Variants of a minibinder against a DUF1428 domain-containing protein

Target, a DUF1428 domain-containing protein: MYVQGFVIPVPEGNREAYREIAEKFWAIAKDYGARAQIECWEVDVPDGESTDFRRAVKVEDGEKVVFSWVTWDDKQSCDAGHEKMMADERMQTQFGNPDGSDMPFDGKRMIFGGFEPIVWKEA

Starting minibinder: NDAGAKINPFLLRFLYYIMFRAVNSDDDDPLSRLARSAHRRYESGEITAFQAFMELAEFLKRQ

All structures and effects on binding described here were computational predictions, not measurements.

The first mutant, Ala5→Lys + Leu11→Gln, altered a loop and helix 1 of the starting binder, which could not be placed reliably on the target. It was expected to be a far stronger binder and became the parent. Gln11 hydrogen-bonded to the backbone of target Met91 and lay against target Phe95, while Lys5 made no persistent contact. Gln11 may have anchored the helix, although neither change was examined alone.

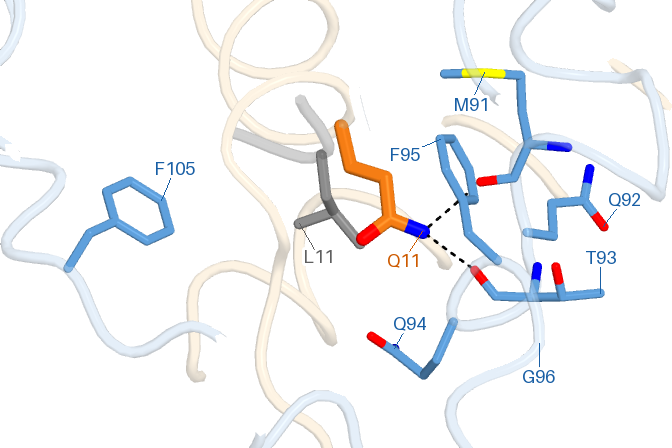
Leu11→Gln near target Met91 and Phe95, with the old side chain gray, the new one orange and target residues blue. In every panel, a dashed line is a polar contact in that particular model; a bond that most other predictions lack is treated as absent in the text.

Arg21→Lys + Met54→Gln replaced a helix 1 arginine salt-bridged to target Asp79 and Glu83 and a helix 3 methionine resting on target Gln92. A much weaker binder was expected. Lys21 touched Asp79 without either salt bridge, Gln54 only grazed Gln92, and binder Tyr17 lost its hydrogen bond to target Lys75. Either change could have been responsible.

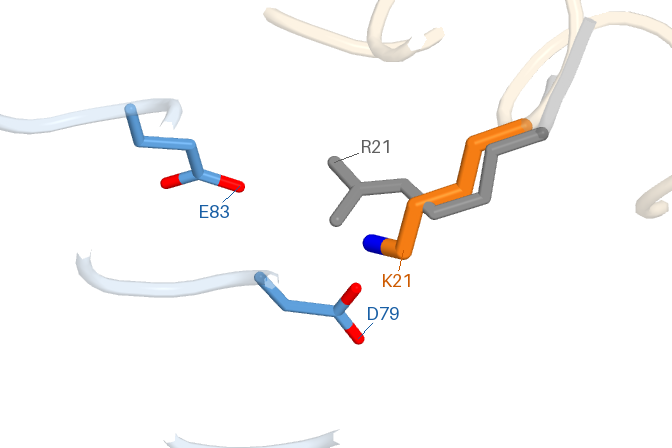
Arg21→Lys beside target Asp79 and Glu83.

Tyr17→Ala removed a helix 1 side chain that hydrogen-bonded to target Lys75 and Asp79 and packed against Cys78, Asp79 and His82. This mutant was expected to bind far more weakly than the parent. Ala17 scarcely reached target Gln4, His82 and Phe112, suggesting that a methyl group could not replace the ring and its hydroxyl.

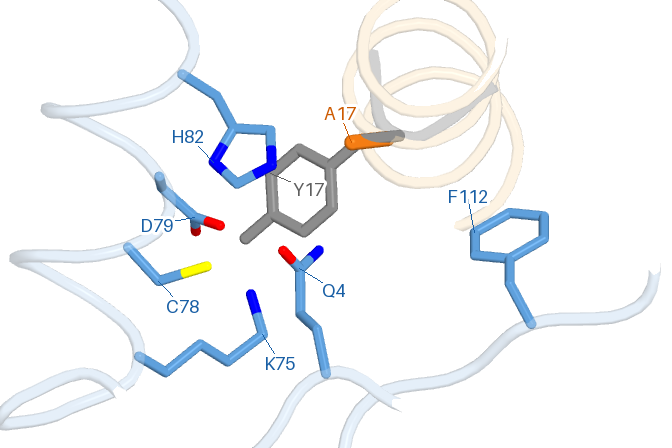
Tyr17→Ala with target Lys75, Cys78, Asp79 and His82.

Pro9→Ile changed a residue early in helix 1 that contacted target Tyr18, Met103 and Phe105. Predicted binding was about the same, and the parent was kept. Ile9 retained these partners and added target Ile8 and Met110, so this largely nonpolar patch seemed to accept either side chain. The bond from binder Tyr17 to target Lys75 disappeared here too, suggesting that its loss alone need not be costly.

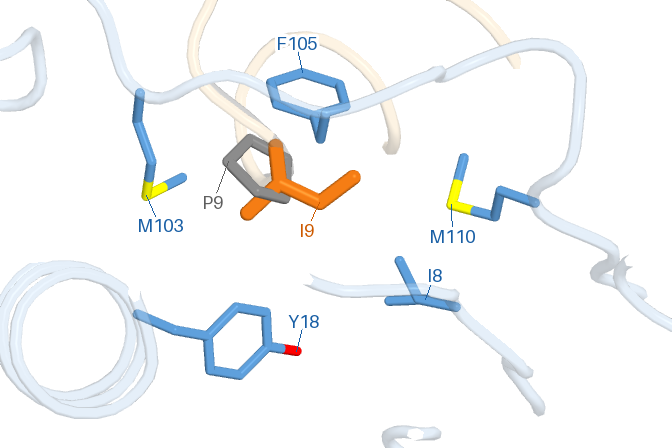
Pro9→Ile among target Ile8, Tyr18, Met103, Phe105 and Met110.

In Lys6→Asn + Phe10→Ile, the original loop lysine had no stable partner, whereas Phe10 in helix 1 sat among target Tyr18, Ile21, Ala22, Phe25 and Glu39. The pair was expected to give a much weaker binder. Asn6 made a backbone hydrogen bond to target Gln94 and touched Gly100. Ile10 kept target Ile21 and Phe25 and reached Met91, but lost the rest. Poorer filling of this pocket was plausible, though the two changes were not separated.

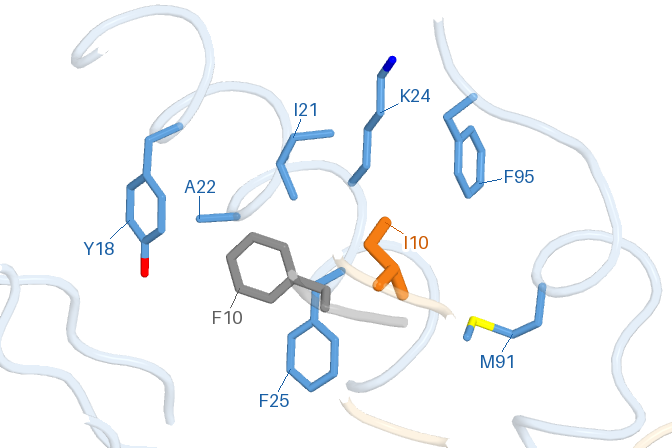
Phe10→Ile with target Tyr18, Ile21, Ala22, Phe25 and Met91.

Phe10→Trp enlarged the ring in the same pocket. Binding was predicted to be far weaker. Trp10 kept most of the old contacts, exchanging target Glu39 for Phe95, but binder Pro9 lost target Tyr18, and binder Leu12 lost target Phe105 and Met110. The bulkier indole probably displaced its neighbors on the helix.

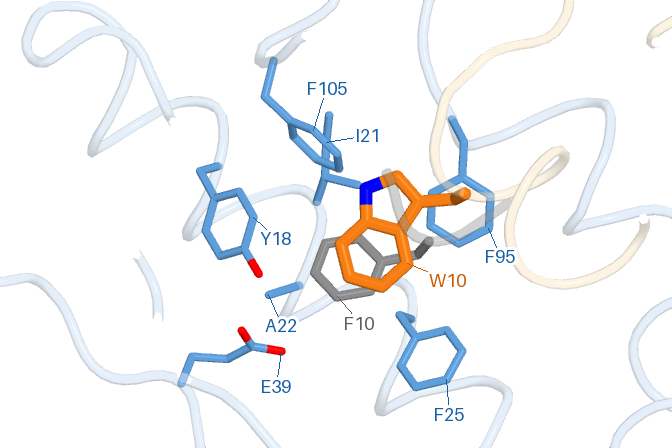
Phe10→Trp with target Tyr18, Phe25, Glu39 and Phe95.

Glu43→Asp + Leu56→Phe altered a helix 2 residue that brushed target Lys108 and a helix 3 residue lying against target Met86. The mutant was expected to be a much weaker binder. Asp43 had no lasting contact and Phe56 still met Met86, while binder Leu31 lost target Glu83 and binder Tyr17 its bond to target Lys75. The larger ring may have disturbed nearby packing, but the contacts did not clearly explain so large an effect.

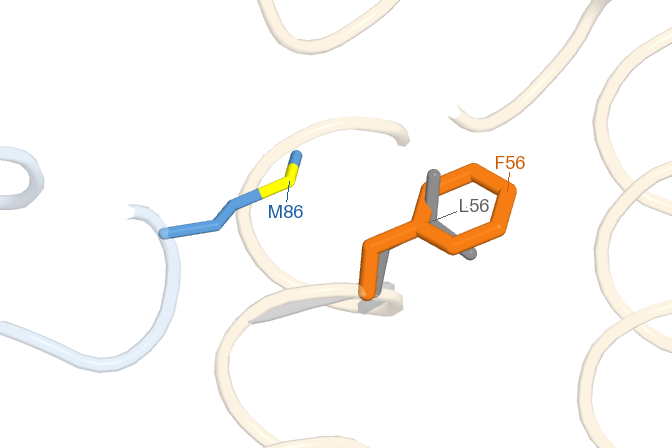
Leu56→Phe beside target Met86.

Pro9→Ile + Tyr17→His replaced both the proline on the nonpolar patch and the tyrosine bonded to target Lys75 and Asp79. A weaker binder was expected. Ile9 contacted target Ile8, Tyr18, Phe105 and Met110. His17 hydrogen-bonded to target Gln4 and Asp79 and touched His82 but not Cys78, and binder Arg13 lost its bond to target Ser68. Because Pro9→Ile alone had been neutral, the shorter ring at position 17 was the likely cause.

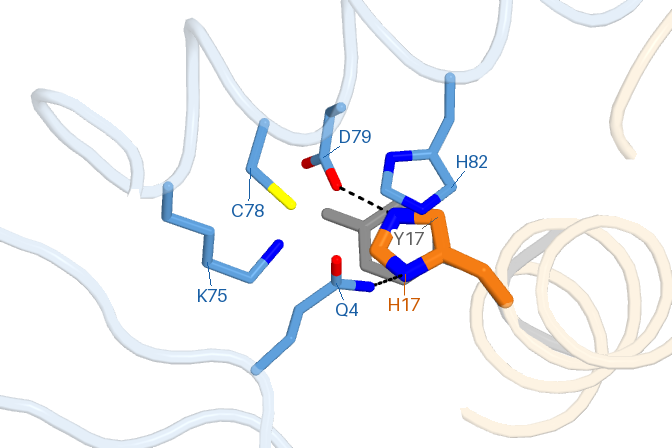
Tyr17→His with target Gln4, Cys78, Asp79 and His82.

Arg21→Asn removed the charge that paired with target Asp79 and Glu83. Expected binding was essentially unchanged, and the parent was retained. Asn21 hydrogen-bonded to Asp79, and binder Ile18 gained contact with target Met86. The salt bridges thus appeared replaceable, which cast suspicion on Met54→Gln in the earlier double mutant without proving it responsible.

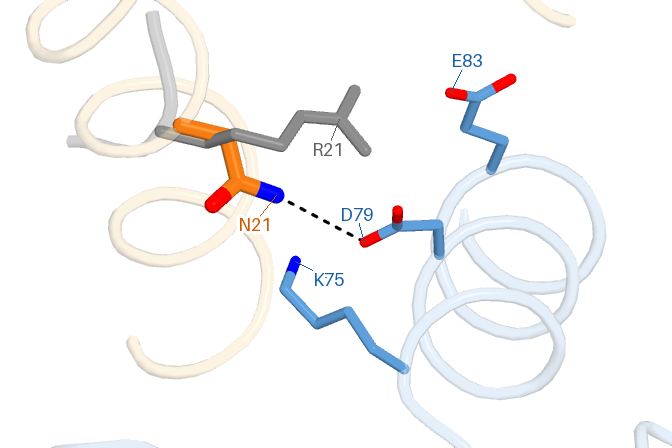
Arg21→Asn near target Lys75, Asp79 and Glu83.

Ile18→Val shortened a helix 1 residue that only skimmed target His82, Glu83 and Met86. The result was expected to be a far weaker binder. Val18 packed against Met86, and binder Tyr17 lost its bond to target Lys75. These small differences did not account for the decline.

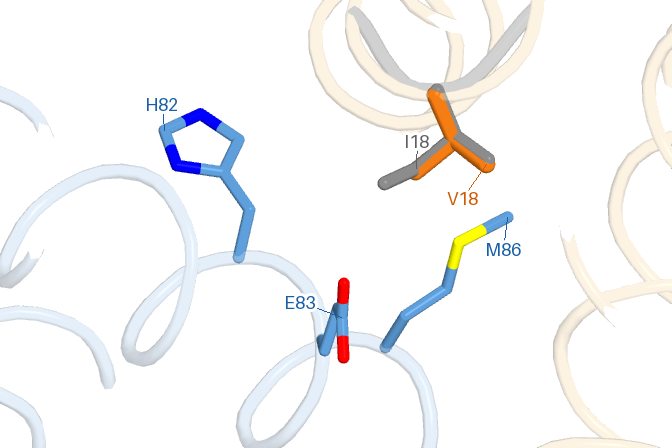
Ile18→Val with target His82, Glu83 and Met86.

Tyr17→Gly deleted the side chain spanning target Lys75, Cys78, Asp79 and His82. Much weaker binding was predicted. Gly17 held no consistent contact, although binder Ile18 gained one with target Met86. As with alanine and histidine, the loss of tyrosine's reach and packing probably mattered, and glycine may also have loosened the helix.

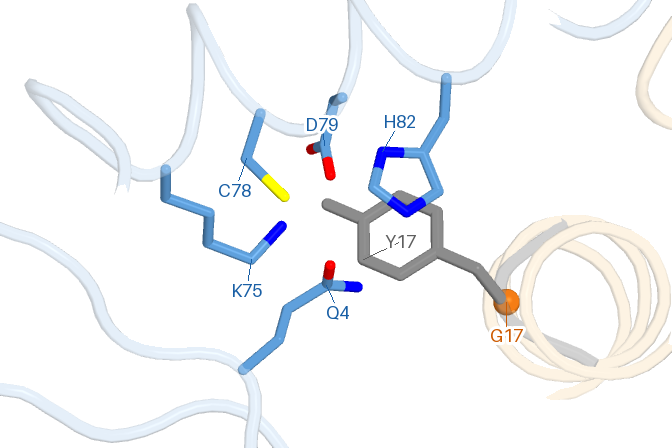
Tyr17→Gly with target Lys75, Cys78, Asp79 and His82.

Phe10→Tyr + Arg13→Asp changed the pocket phenylalanine and a helix 1 arginine that formed a salt bridge with target Glu39, hydrogen-bonded to Tyr18 and Ser68, and lay against Phe6 and Met110. This mutant was expected to be a far weaker binder. Tyr10 hydrogen-bonded to target Gln37 and Glu39, and Asp13 to target Gln4 and His82, but the arginine's polar network was gone. Binder Pro9 and Tyr16 also lost target Met103 and Met110, respectively. Reversing the charge near Glu39 was probably unfavorable, though the added hydroxyl could have contributed.

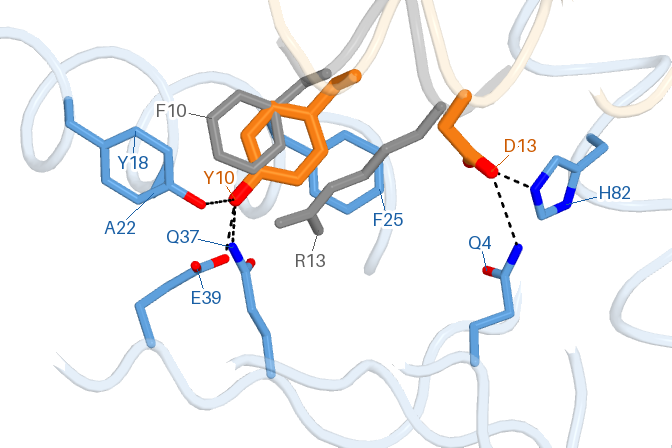
Phe10→Tyr + Arg13→Asp with target Gln4, Gln37, Glu39 and His82.

Phe14→Tyr added a hydroxyl to a helix 1 ring surrounded by target Phe25, His82, Met85, Met86 and Met91. The expectation was a much weaker binder. Tyr14 kept only His82 and Met86, and binder Ala57 lost contact with target Gln92. The methionine-rich pocket seemed poorly suited to a longer, more polar side chain.

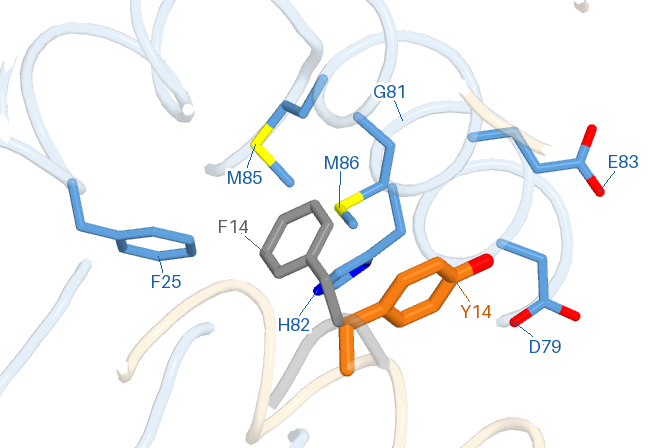
Phe14→Tyr among target Phe25, His82, Met85 and Met86.

Phe14→Leu put an aliphatic side chain in place of the same ring. This mutant was expected to be a stronger binder and became the new parent. Leu14 no longer touched target Phe25 but retained His82, Met85, Met86 and Met91. Since it gained no partners, a more comfortable nonpolar fit among the methionines was a possible explanation.

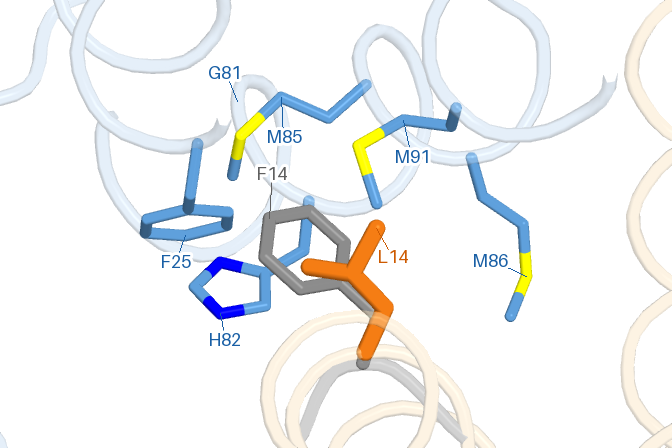
Phe14→Leu among target His82, Met85, Met86 and Met91.

On this parent, Gln11→Trp replaced the glutamine that bonded to the backbone of target Met91 and touched Phe95. Weaker binding was expected. Trp11 preserved both interactions and binder Ile18 gained target Met86, but binder Leu12 lost target Met110, and binder Tyr16 and Tyr17 lost their bonds to the target's Gly107 backbone and Lys75. The indole may have shifted helix 1.

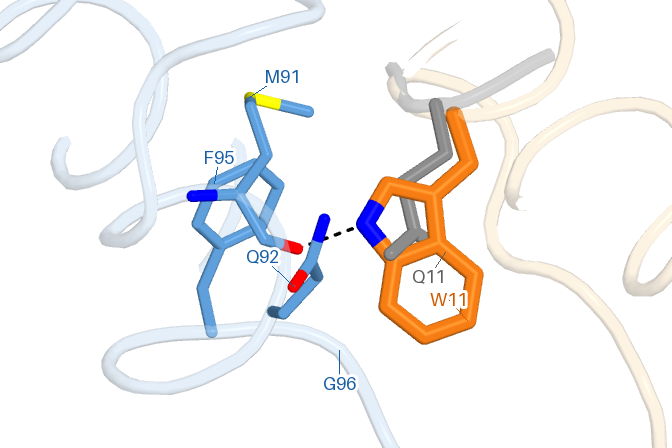
Gln11→Trp near target Met91 and Phe95.

Lys6→Ile altered a loop residue that rested on target Asp102 in this parent. The mutant was expected to bind about equally well and was not carried forward. Ile6 kept the contact, suggesting that a positive charge was unnecessary there.

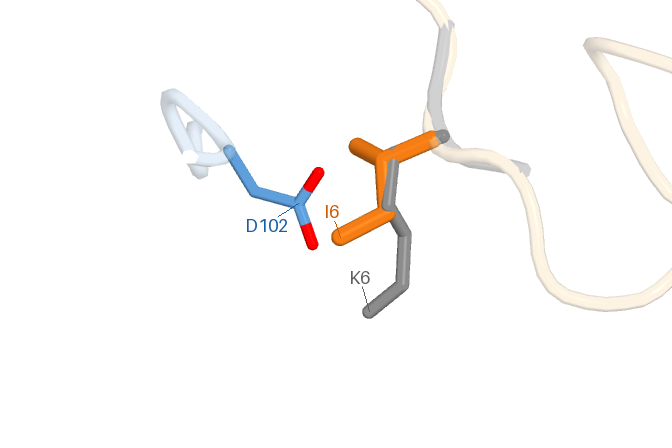
Lys6→Ile beside target Asp102.

Leu14→Val + Ile18→Phe shrank the residue in the methionine-rich pocket and enlarged the one lightly touching target His82, Glu83 and Met86. It was expected to be a weaker binder than the parent. Phe18 packed against those residues, but Val14 lost target Met85 and binder Leu31 lost target Glu83. Valine may have underfilled the pocket, or phenylalanine may have crowded its neighbors.

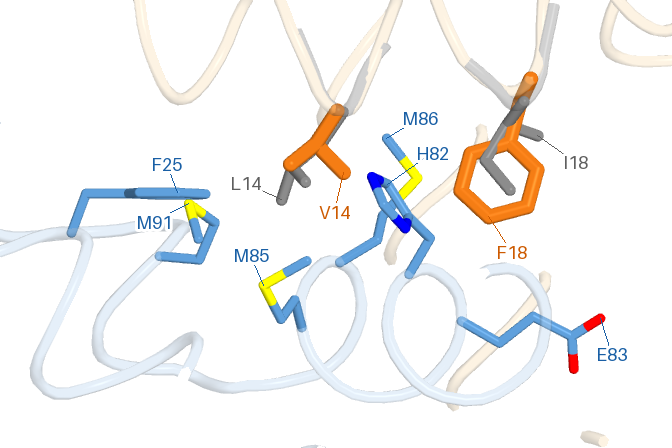
Leu14→Val + Ile18→Phe with target His82, Glu83, Met85 and Met86.

Ala3→Ser changed a loop residue with no regular target partner. Predicted binding stayed about level, and the parent was kept. Ser3 likewise made no lasting contact, consistent with a position outside the interface.

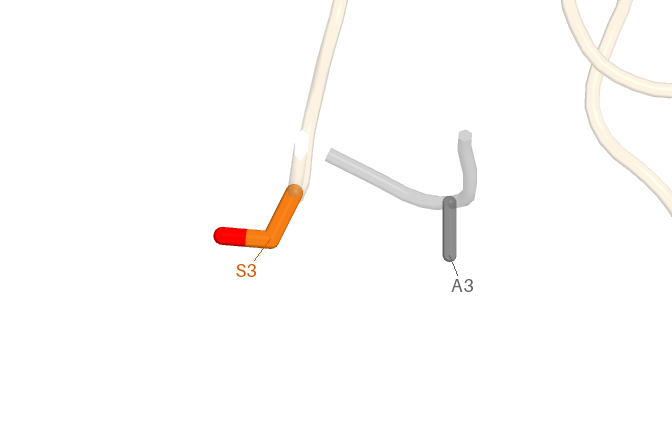
Ala3→Ser, with the parent overlaid on the mutant's pose and no target residue near enough to draw.

The best design overall carried Ala5→Lys + Leu11→Gln + Phe14→Leu. Its interface was modelled with confidence, and it was expected to be a far stronger binder than the starting design.

Final sequence: NDAGKKINPFQLRLLYYIMFRAVNSDDDDPLSRLARSAHRRYESGEITAFQAFMELAEFLKRQ

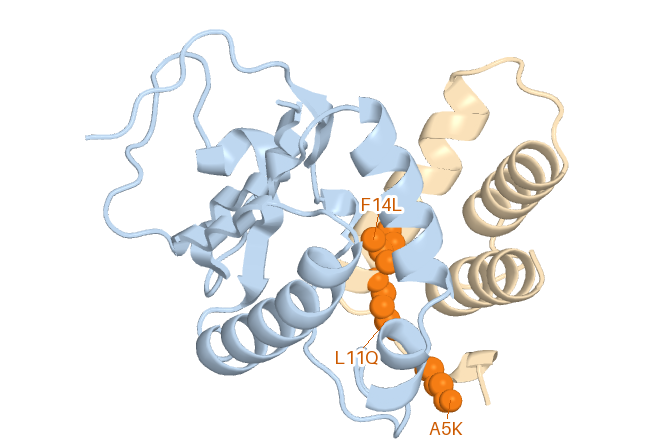
The final complex, with the target pale blue, the binder pale orange and side chains differing from the start as orange spheres.

Taken together, the predictions favored an interface carried by binder helix 1. They preferred phenylalanine at position 10, against target Tyr18, Ile21, Ala22 and Phe25; leucine at 14, among target Met85, Met86 and Met91; and tyrosine at 17, combining packing with a hydrogen bond to target Asp79. Glutamine at 11, bonded to the target backbone, and arginine at 13, paired with target Glu39, were also favored, though that evidence came largely from double mutants. Isoleucine was preferred to valine at 18 for unclear reasons. Helix 3 added nonpolar contacts around target Met86 and Gln92, while binder positions 3, 6, 9 and 21 each tolerated the single change tried. The predictions argued against tryptophan at 10 or 11, tyrosine at 14 and smaller residues at 17, and, less certainly, against a negative charge at 13.